The binder covered a patch on a two-component system response regulator from a Verrucomicrobiota bacterium, formed by two helices and their neighboring loops. Phenylalanine, methionine and proline side chains made up its nonpolar middle, with histidines, hydroxyl groups and charged residues around the rim.

The target sequence: MAPKILVADDQLHMLRFMQHELEREGYQLLQARNGHEVVEMGLRERPDLMTLDILMPGMDGLAALRRLKREQNTRSIPVIVLTSSPHEVMRQEAEFSGANLILTKPFSPTLLRKEVRRLVSKGRPDGTQPVHCS

The starting design, a 74-residue helical minibinder: SEREEFERIFRKAKRAFMSGDFDELRELLRRLLFLEGYSDEDISEDFLDDLMAFAYFARNYREFRRYIRRKRRQ

A model of the two together, with the target as the first chain:
């Protein structure tokens, strides 16, 4: 079953671009346009990874991230934060809130695809991945 | 002029991104790279993907042009 990725951004153009870049990797894509949808879909769909813009209008992405990290069923989902904000305080808050990686826009889709592959692989302990024993 | 042609193609690339026409966007970006002296050998698909993102975020054609000139020297 293909890994399920939730992409969250308030700008439709970015959602379409993210879907374009990640679909070529064979993932199932879900789109969220605000923090409320991130929380609702995160709890309902339990994606294998989320990408999230923390500066979305309305409910911000940090609030959504914190909410999902409080729940046992969703706290282990890897999260990549994409942000247009260069502020170190915002980066630190995302890290404290449980983000696994933070990328500043403009980001490299090549790097994003690499990191999504890495984080999805680590988050799939269902026995389909070889266990390396020393 | 080549500057005016570059700017016109860059504007089309922005519109293609906004419309979700990513195949067209890739072709327009190749044309911009050719205007700056790149050859087919210099252009990987990963490079084009990175340029698609940068073209969207670039404030104007000059910022984009400067970026691809700098990348060619690396």
């Amino acid at each position: 079953m293909a890994p399920k990725i939730l992409v969250a951004d308030d700008q439709l153009h970015m959602l379409r671009f993210m879907q374009h870049e990640l679909e070529r990797e064979g993932y199932q894509l879900l789109q969220a346009r605000n923090g409320h949808e991130v929380v609702e879909m995160g709890l309902r769909e339990r994606p294998d990874l989320m990408t999230l813009d923390i500066l979305m209008p309305g409910m911000d992405g940090l609030a959504a991230l914190r909410r999902l990290k409080r729940e046992q069923n969703t706290r282990s989902i890897p999260v990549i934060v994409l942000t247009s904000s260069p502020h170190e305080v915002m980066r630190q808050e995302a890290e404290f809130s449980g983000a696994n990686l933070i990328l500043t826009k403009p980001f490299s889709p090549t790097l994003l695809r690499k990191e999504v592959r890495r984080l999805v692989s680590k988050g799939r302990p269902d026995g389909t991945q070889p266990v390396h024993c020393s | 002029s080549e500057r005016e042609e570059f700017e016109r193609i860059f504007r089309k690339a922005k519109r293609a991104f906004m419309s979700g026409d990513f195949d067209e966007l890739r072709e327009l970006l190749r044309r911009l790279l050719f205007l700056e002296g790149y050859s087919d050998e210099d252009i990987s698909e990963d490079f084009l993907d990175d340029l698609m993102a940068f073209a969207y975020f670039a404030r104007n054609y000059r910022e984009f042009r400067r970026y691809i000139r700098r990348k060619r020297r690396q």

All structures and binding effects here were computed rather than measured, and may be mistaken. Edits always refer to the binder, and each mutant was compared with the parent sequence, the best design up to that point.

The first mutant was Phe17Tyr + Asp50Lys. The binder's Phe17, in helix 1, lay against target His13 and the target's own Phe17, while Asp50, in helix 3, hydrogen-bonded to target Ser108 and Thr110. The pair was expected to hurt badly, and no reliable bound structure emerged. Lysine cannot accept hydrogen bonds as a carboxylate does, which was a plausible cause, though the added tyrosine hydroxyl may have contributed.

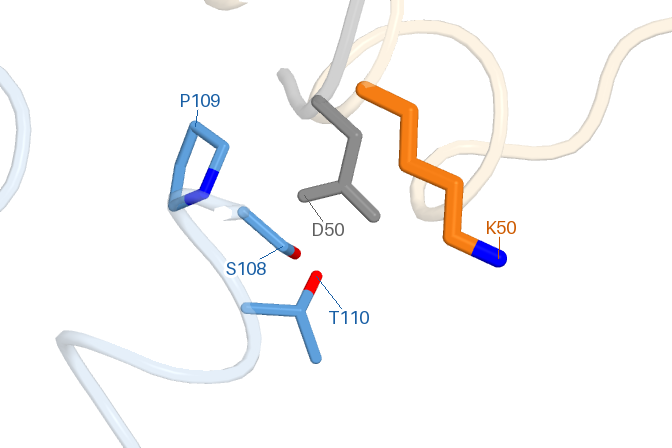
Asp50Lys beside target Ser108, Pro109 and Thr110, with the old side chain gray, the new one orange and target residues blue. The close-ups each come from a single predicted structure, whose polar contacts are dashed; only those that persist from model to model count as bonds in the text.

In Met18Leu + Phe22Tyr, the methionine had touched target His13 and made backbone hydrogen bonds to His13 and Arg16; the phenylalanine, in helix 2, had rested on target Arg16, Phe17 and His20. This mutant was expected to help and became the parent sequence. Both positions kept their contacts, and Tyr22 added a hydrogen bond to the backbone of target Phe17. That bond may explain the gain, but neither edit was tested alone.

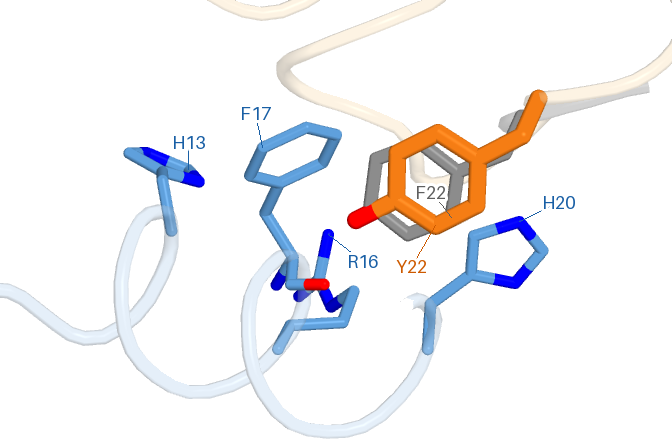
Phe22Tyr with target His13, Arg16, Phe17 and His20.

Phe17Met + Asp50Pro returned to the ring on target His13 and Phe17 and the carboxylate at target Ser108 and Thr110. It was expected to hurt severely. The binder could not be placed with confidence; proline would remove the side-chain hydrogen bonds and might distort helix 3, while methionine would give up a flat packing face.

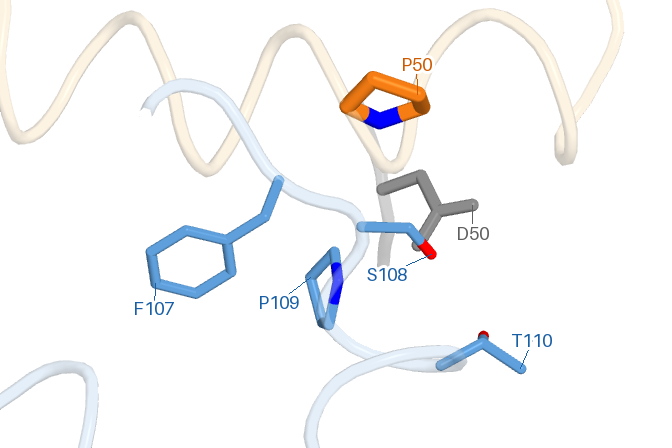
Asp50Pro next to target Phe107, Ser108, Pro109 and Thr110.

Tyr22Val + Asp46Pro replaced the tyrosine bonded to target Phe17 and a helix 3 aspartate that had a backbone hydrogen bond to target Thr110 and a salt bridge with Arg113. Together they were expected to hurt greatly. No dependable complex was available to inspect, but valine probably fell short of the ring's contacts, and proline could form no salt bridge.

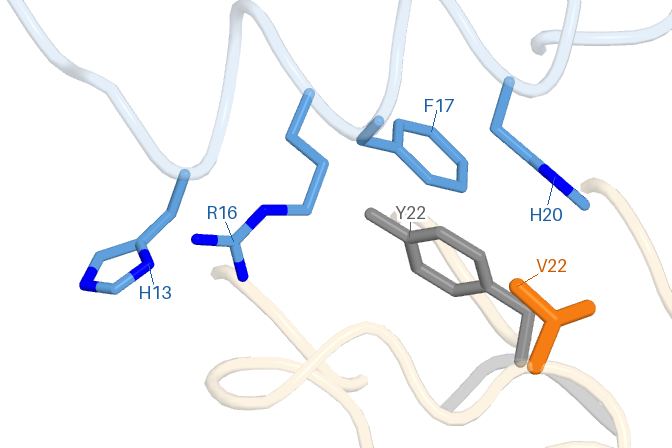
Tyr22Val laid onto the parent's pose, with target His13, Arg16, Phe17 and His20.

Next came Arg26Trp + Asp46Glu. Binder Arg26, in helix 2, sat near the similarly charged target Arg24, and Asp46 engaged target Thr110 and Arg113. The expectation was that this would hurt badly, and the binding geometry was left uncertain. Either the bulk of tryptophan or the extra length of glutamate could have outweighed any relief of repulsion.

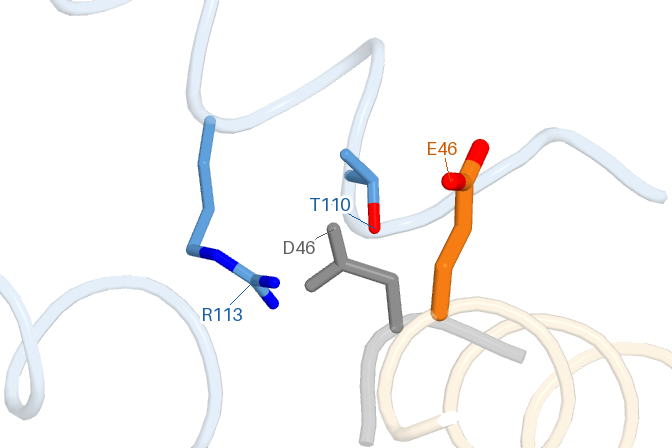
Asp46Glu alongside target Thr110 and Arg113.

Ala53Val + Phe57Tyr altered helix 3 over the nonpolar middle, where the alanine met target Phe17 and Pro109 and the phenylalanine met target Met14, Lys105 and Pro106. These edits were expected to help, and both were carried forward. Val53 additionally reached target Pro106 and Phe107, while Tyr57 kept the old ring's partners. Fuller nonpolar packing was a likely reason, although the two contributions were not separated.

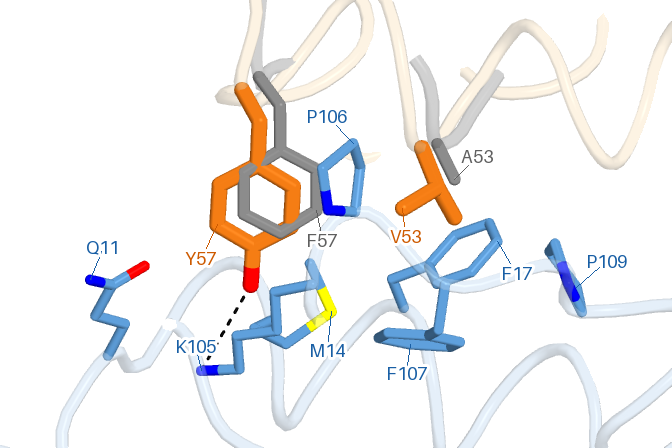
Ala53Val + Phe57Tyr among target Met14, Phe17, Lys105, Pro106, Phe107 and Pro109.

Tyr22Val + Met52Tyr changed two residues touching target Phe17: the tyrosine that also met target His20, and a helix 3 methionine. The combination was expected to hurt heavily and gave no trustworthy placement. Both mutants containing Val22 had now fared poorly, suggesting a need for the ring, though each carried a second edit.

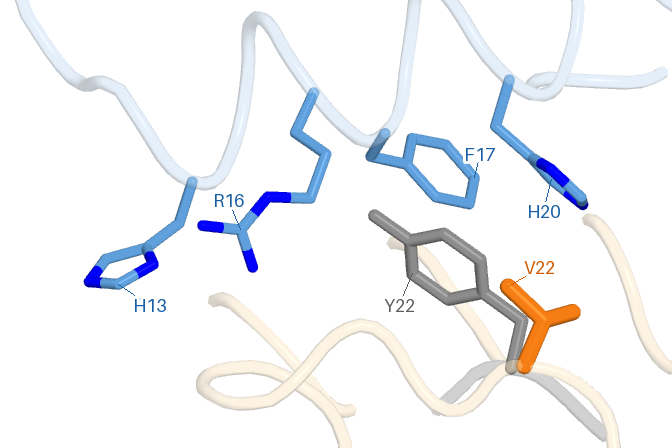
Tyr22Val superimposed on the parent's pose, near target His13, Arg16, Phe17 and His20.

Met52Ser + Arg65Ala shortened that same methionine on target Phe17, along with a helix 4 arginine lacking any consistent target contact. Little change was expected, and the parent sequence stayed. Ser52 still touched target Phe17, so a long nonpolar side chain seemed unnecessary there.

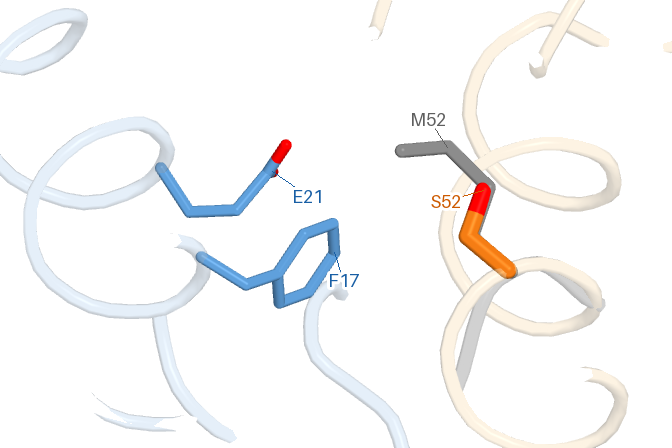
Met52Ser by target Phe17 and Glu21.

In Leu18Phe + Asp50Phe, the leucine had contacted target His13 and Arg16, and the aspartate had bonded to target Ser108 and Thr110. This was expected to hurt a great deal. Phe18 preserved the leucine's contacts, but Phe50 lay against target Pro106 and Phe107 without the old hydrogen bonds. Binder Asp46 lost its bonds to target Thr110 and Arg113, and binder Asp49 traded a salt bridge with target Arg24 for a hydrogen bond to Thr110. Removing Asp50 probably unsettled this whole polar network.

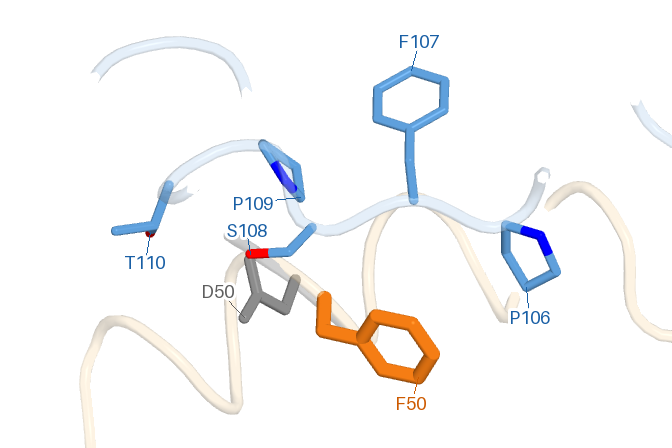
Asp50Phe with the target stretch from Pro106 to Thr110.

Phe54Val + Arg73Ala trimmed a helix 3 ring resting on target Pro106 and a helix 4 arginine with no lasting target partner. It was expected neither to help nor to hurt appreciably, and was not kept. Val54 still reached the proline, which apparently did not require an aromatic partner.

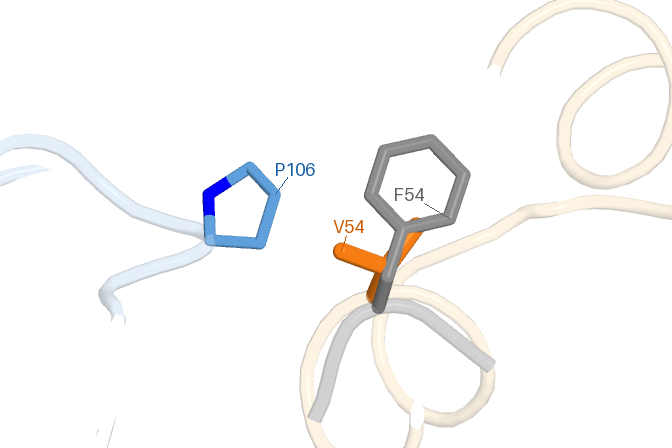
Phe54Val beside target Pro106.

Phe17Tyr + Tyr57Phe added a hydroxyl to the ring on target His13 and Phe17 and removed one from the ring on target Met14, Lys105 and Pro106. The exchange was expected to hurt sharply. Both rings kept their partners, but binder Val53 lost target Phe107, and binder Tyr56 lost target Met14 and its hydrogen bond to Gln11. The binder may have shifted in its seat, though the contacts did not reveal which edit was responsible.

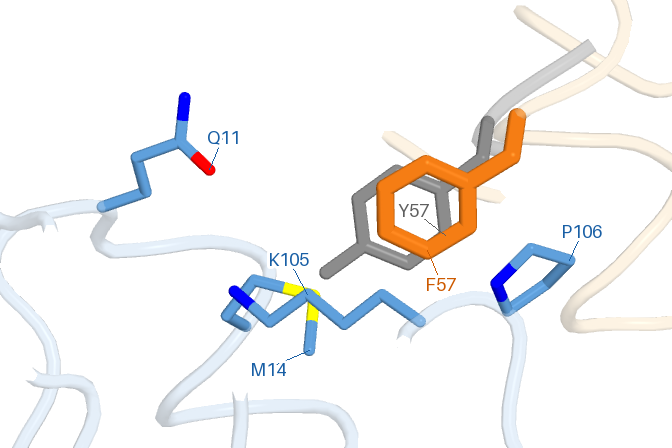
Tyr57Phe with target Gln11, Met14, Lys105 and Pro106.

Asp46Trp + Asp49Glu involved the charged rim. Both helix 3 aspartates paired with target Arg113; Asp46 also bonded to target Thr110, and Asp49 bridged to target Arg24 while lying close to Glu21. This mutant was expected to hurt. Trp46 still touched Thr110 but lost the hydrogen bond and salt bridge, the likeliest cost, since Glu49 reproduced the old charge contacts.

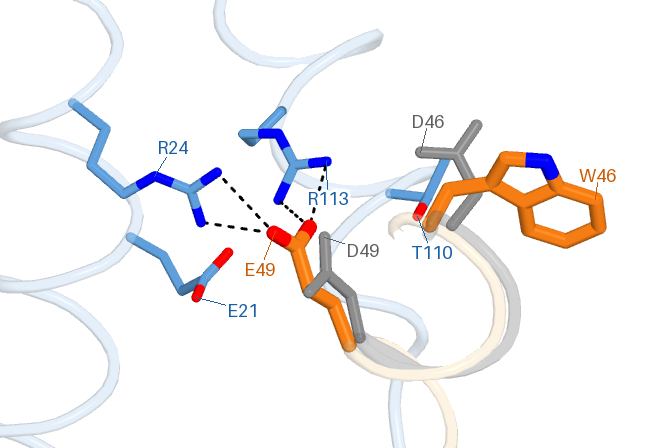
Asp46Trp + Asp49Glu near target Glu21, Arg24, Thr110 and Arg113.

Gly20Asp + Tyr22His changed a loop glycine that grazed target Arg16 and the tyrosine on target Phe17 and His20. It was expected to hurt severely. Asp20 gained a salt bridge with target Arg16, but binder Leu18 lost its backbone hydrogen bond to that arginine, and His22 lacked the bond to target Phe17. The new charge pair apparently could not repay those losses.

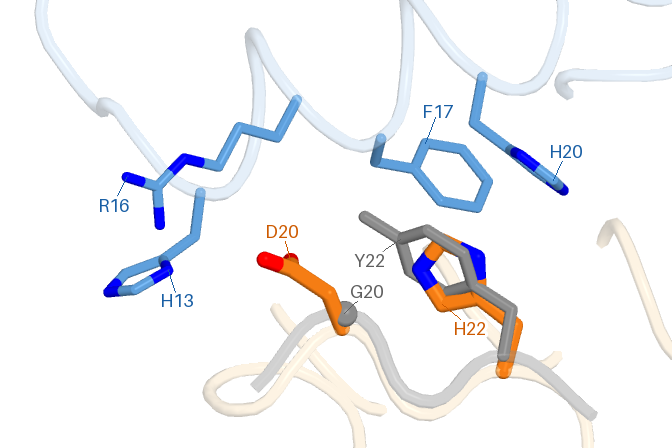
Gly20Asp + Tyr22His with target His13, Arg16, Phe17 and His20.

For Ser19Ala + Met52Gln, the helix 1 serine had only brushed target Arg16, and the methionine had leaned on target Phe17. Essentially no difference was expected, so the parent sequence stood. Both contacts persisted, and the binder's Phe17 gained target Met14. Target Arg24 lost both its salt bridge with binder Asp49 and its unfavorable proximity to binder Arg26, changes that may have canceled.

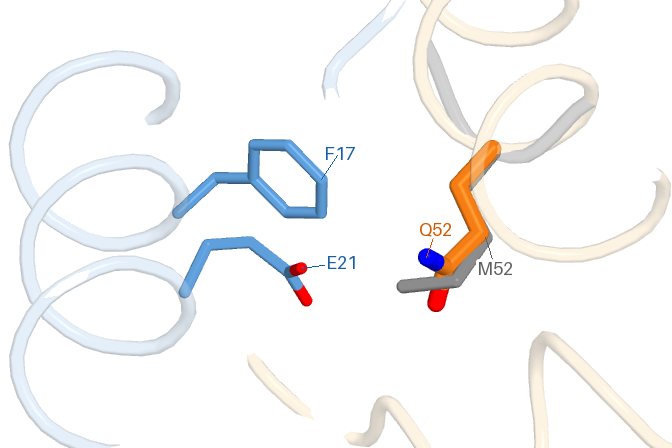
Met52Gln next to target Phe17 and Glu21.

Arg26Glu + Met52Arg reversed the charge near target Arg24 and put a positive charge in place of the methionine on target Phe17. These changes were expected to hurt greatly. Glu26 found no stable partner, and Arg52 still touched the target ring. The contacts did not explain so large a loss.

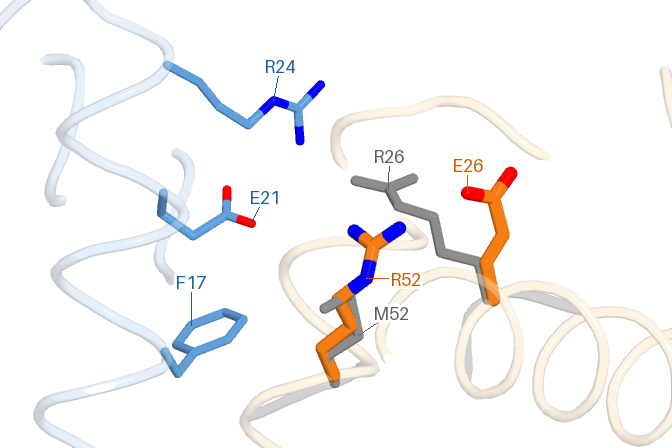
Arg26Glu + Met52Arg by target Phe17, Glu21 and Arg24.

Tyr56Gln + Tyr57Asp replaced adjacent helix 3 rings that together covered target His13, Met14, Lys105 and Pro106, with Tyr56 hydrogen-bonded to target Gln11. Losing them was expected to hurt badly. Gln56 merely skimmed target His13, Asp57 retained only target Pro106, and binder Val53 lost target Phe107. The smaller polar side chains probably left the nonpolar middle poorly covered.

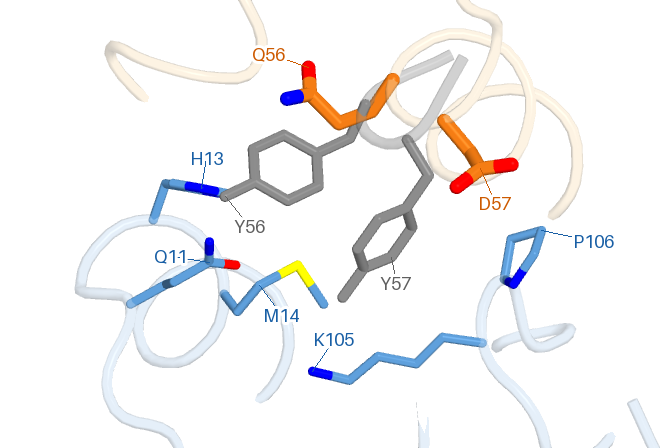
Tyr56Gln + Tyr57Asp with target Gln11, His13, Met14, Lys105 and Pro106.

Asp49Thr + Met52Gln replaced the aspartate that bridged to target Arg24 and Arg113 near Glu21, plus the methionine on target Phe17. The pair was expected to help, and both edits were kept. Thr49 settled against target Pro109 and Thr110, and Gln52 stayed on target Phe17, although binder Asp46 lost its salt bridge with target Arg113. Since Gln52 had appeared in a neutral mutant, threonine was the likelier contributor, perhaps by adding packing and removing repulsion from target Glu21.

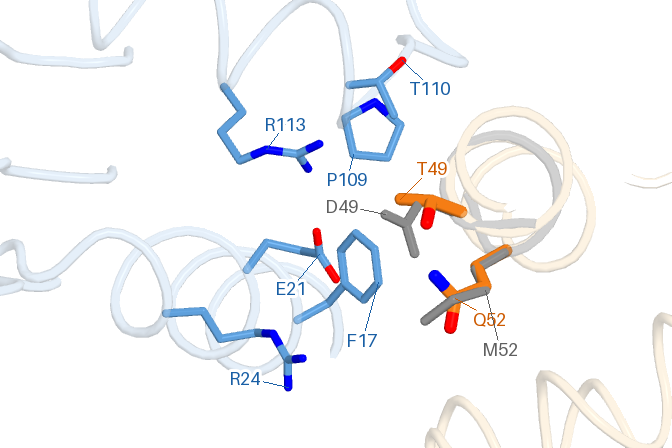
Asp49Thr + Met52Gln among target Phe17, Glu21, Arg24, Pro109, Thr110 and Arg113.

That mutant was the best design overall. It carried Met18Leu + Phe22Tyr + Asp49Thr + Met52Gln + Ala53Val + Phe57Tyr and was predicted to be far better than the start, with a confidently modelled interface in which Tyr57 also hydrogen-bonded to target Lys105.

The final sequence: SEREEFERIFRKAKRAFLSGDYDELRELLRRLLFLEGYSDEDISEDFLTDLQVFAYYARNYREFRRYIRRKRRQ

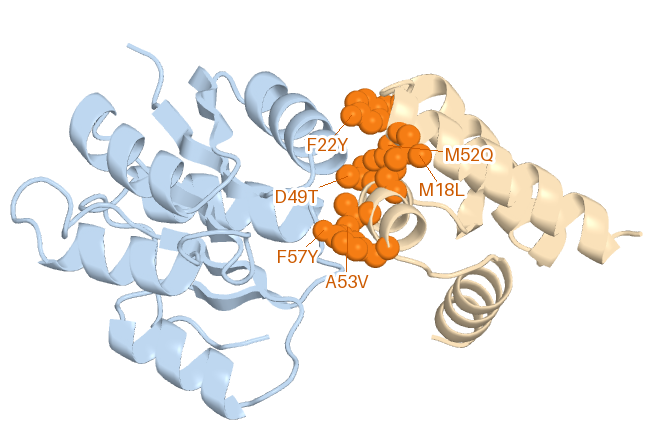
The whole final complex, with the target pale blue, the binder pale orange and side chains that differ from the start as orange spheres.

The predictions favored a binder that covered the target's nonpolar middle with Phe17, Val53, Tyr56 and Tyr57 and secured the edges with hydrogen bonds. On one side, binder Tyr22 supplied both a ring and a bond to the target backbone, supported by the backbone bonds of Leu18. On the other, binder Asp50 met target Ser108 and Thr110, flanked by Asp46 and a small, uncharged Thr49. Binder position 52 tolerated serine or glutamine, and position 54 tolerated valine. With the caution that edits always came in pairs, the predictions argued against replacing binder Phe17, Tyr22, Asp46 or Asp50, or exchanging the rings at 56 and 57 for smaller polar groups. They favored close packing and well-placed hydrogen bonds over extra salt bridges at the rim.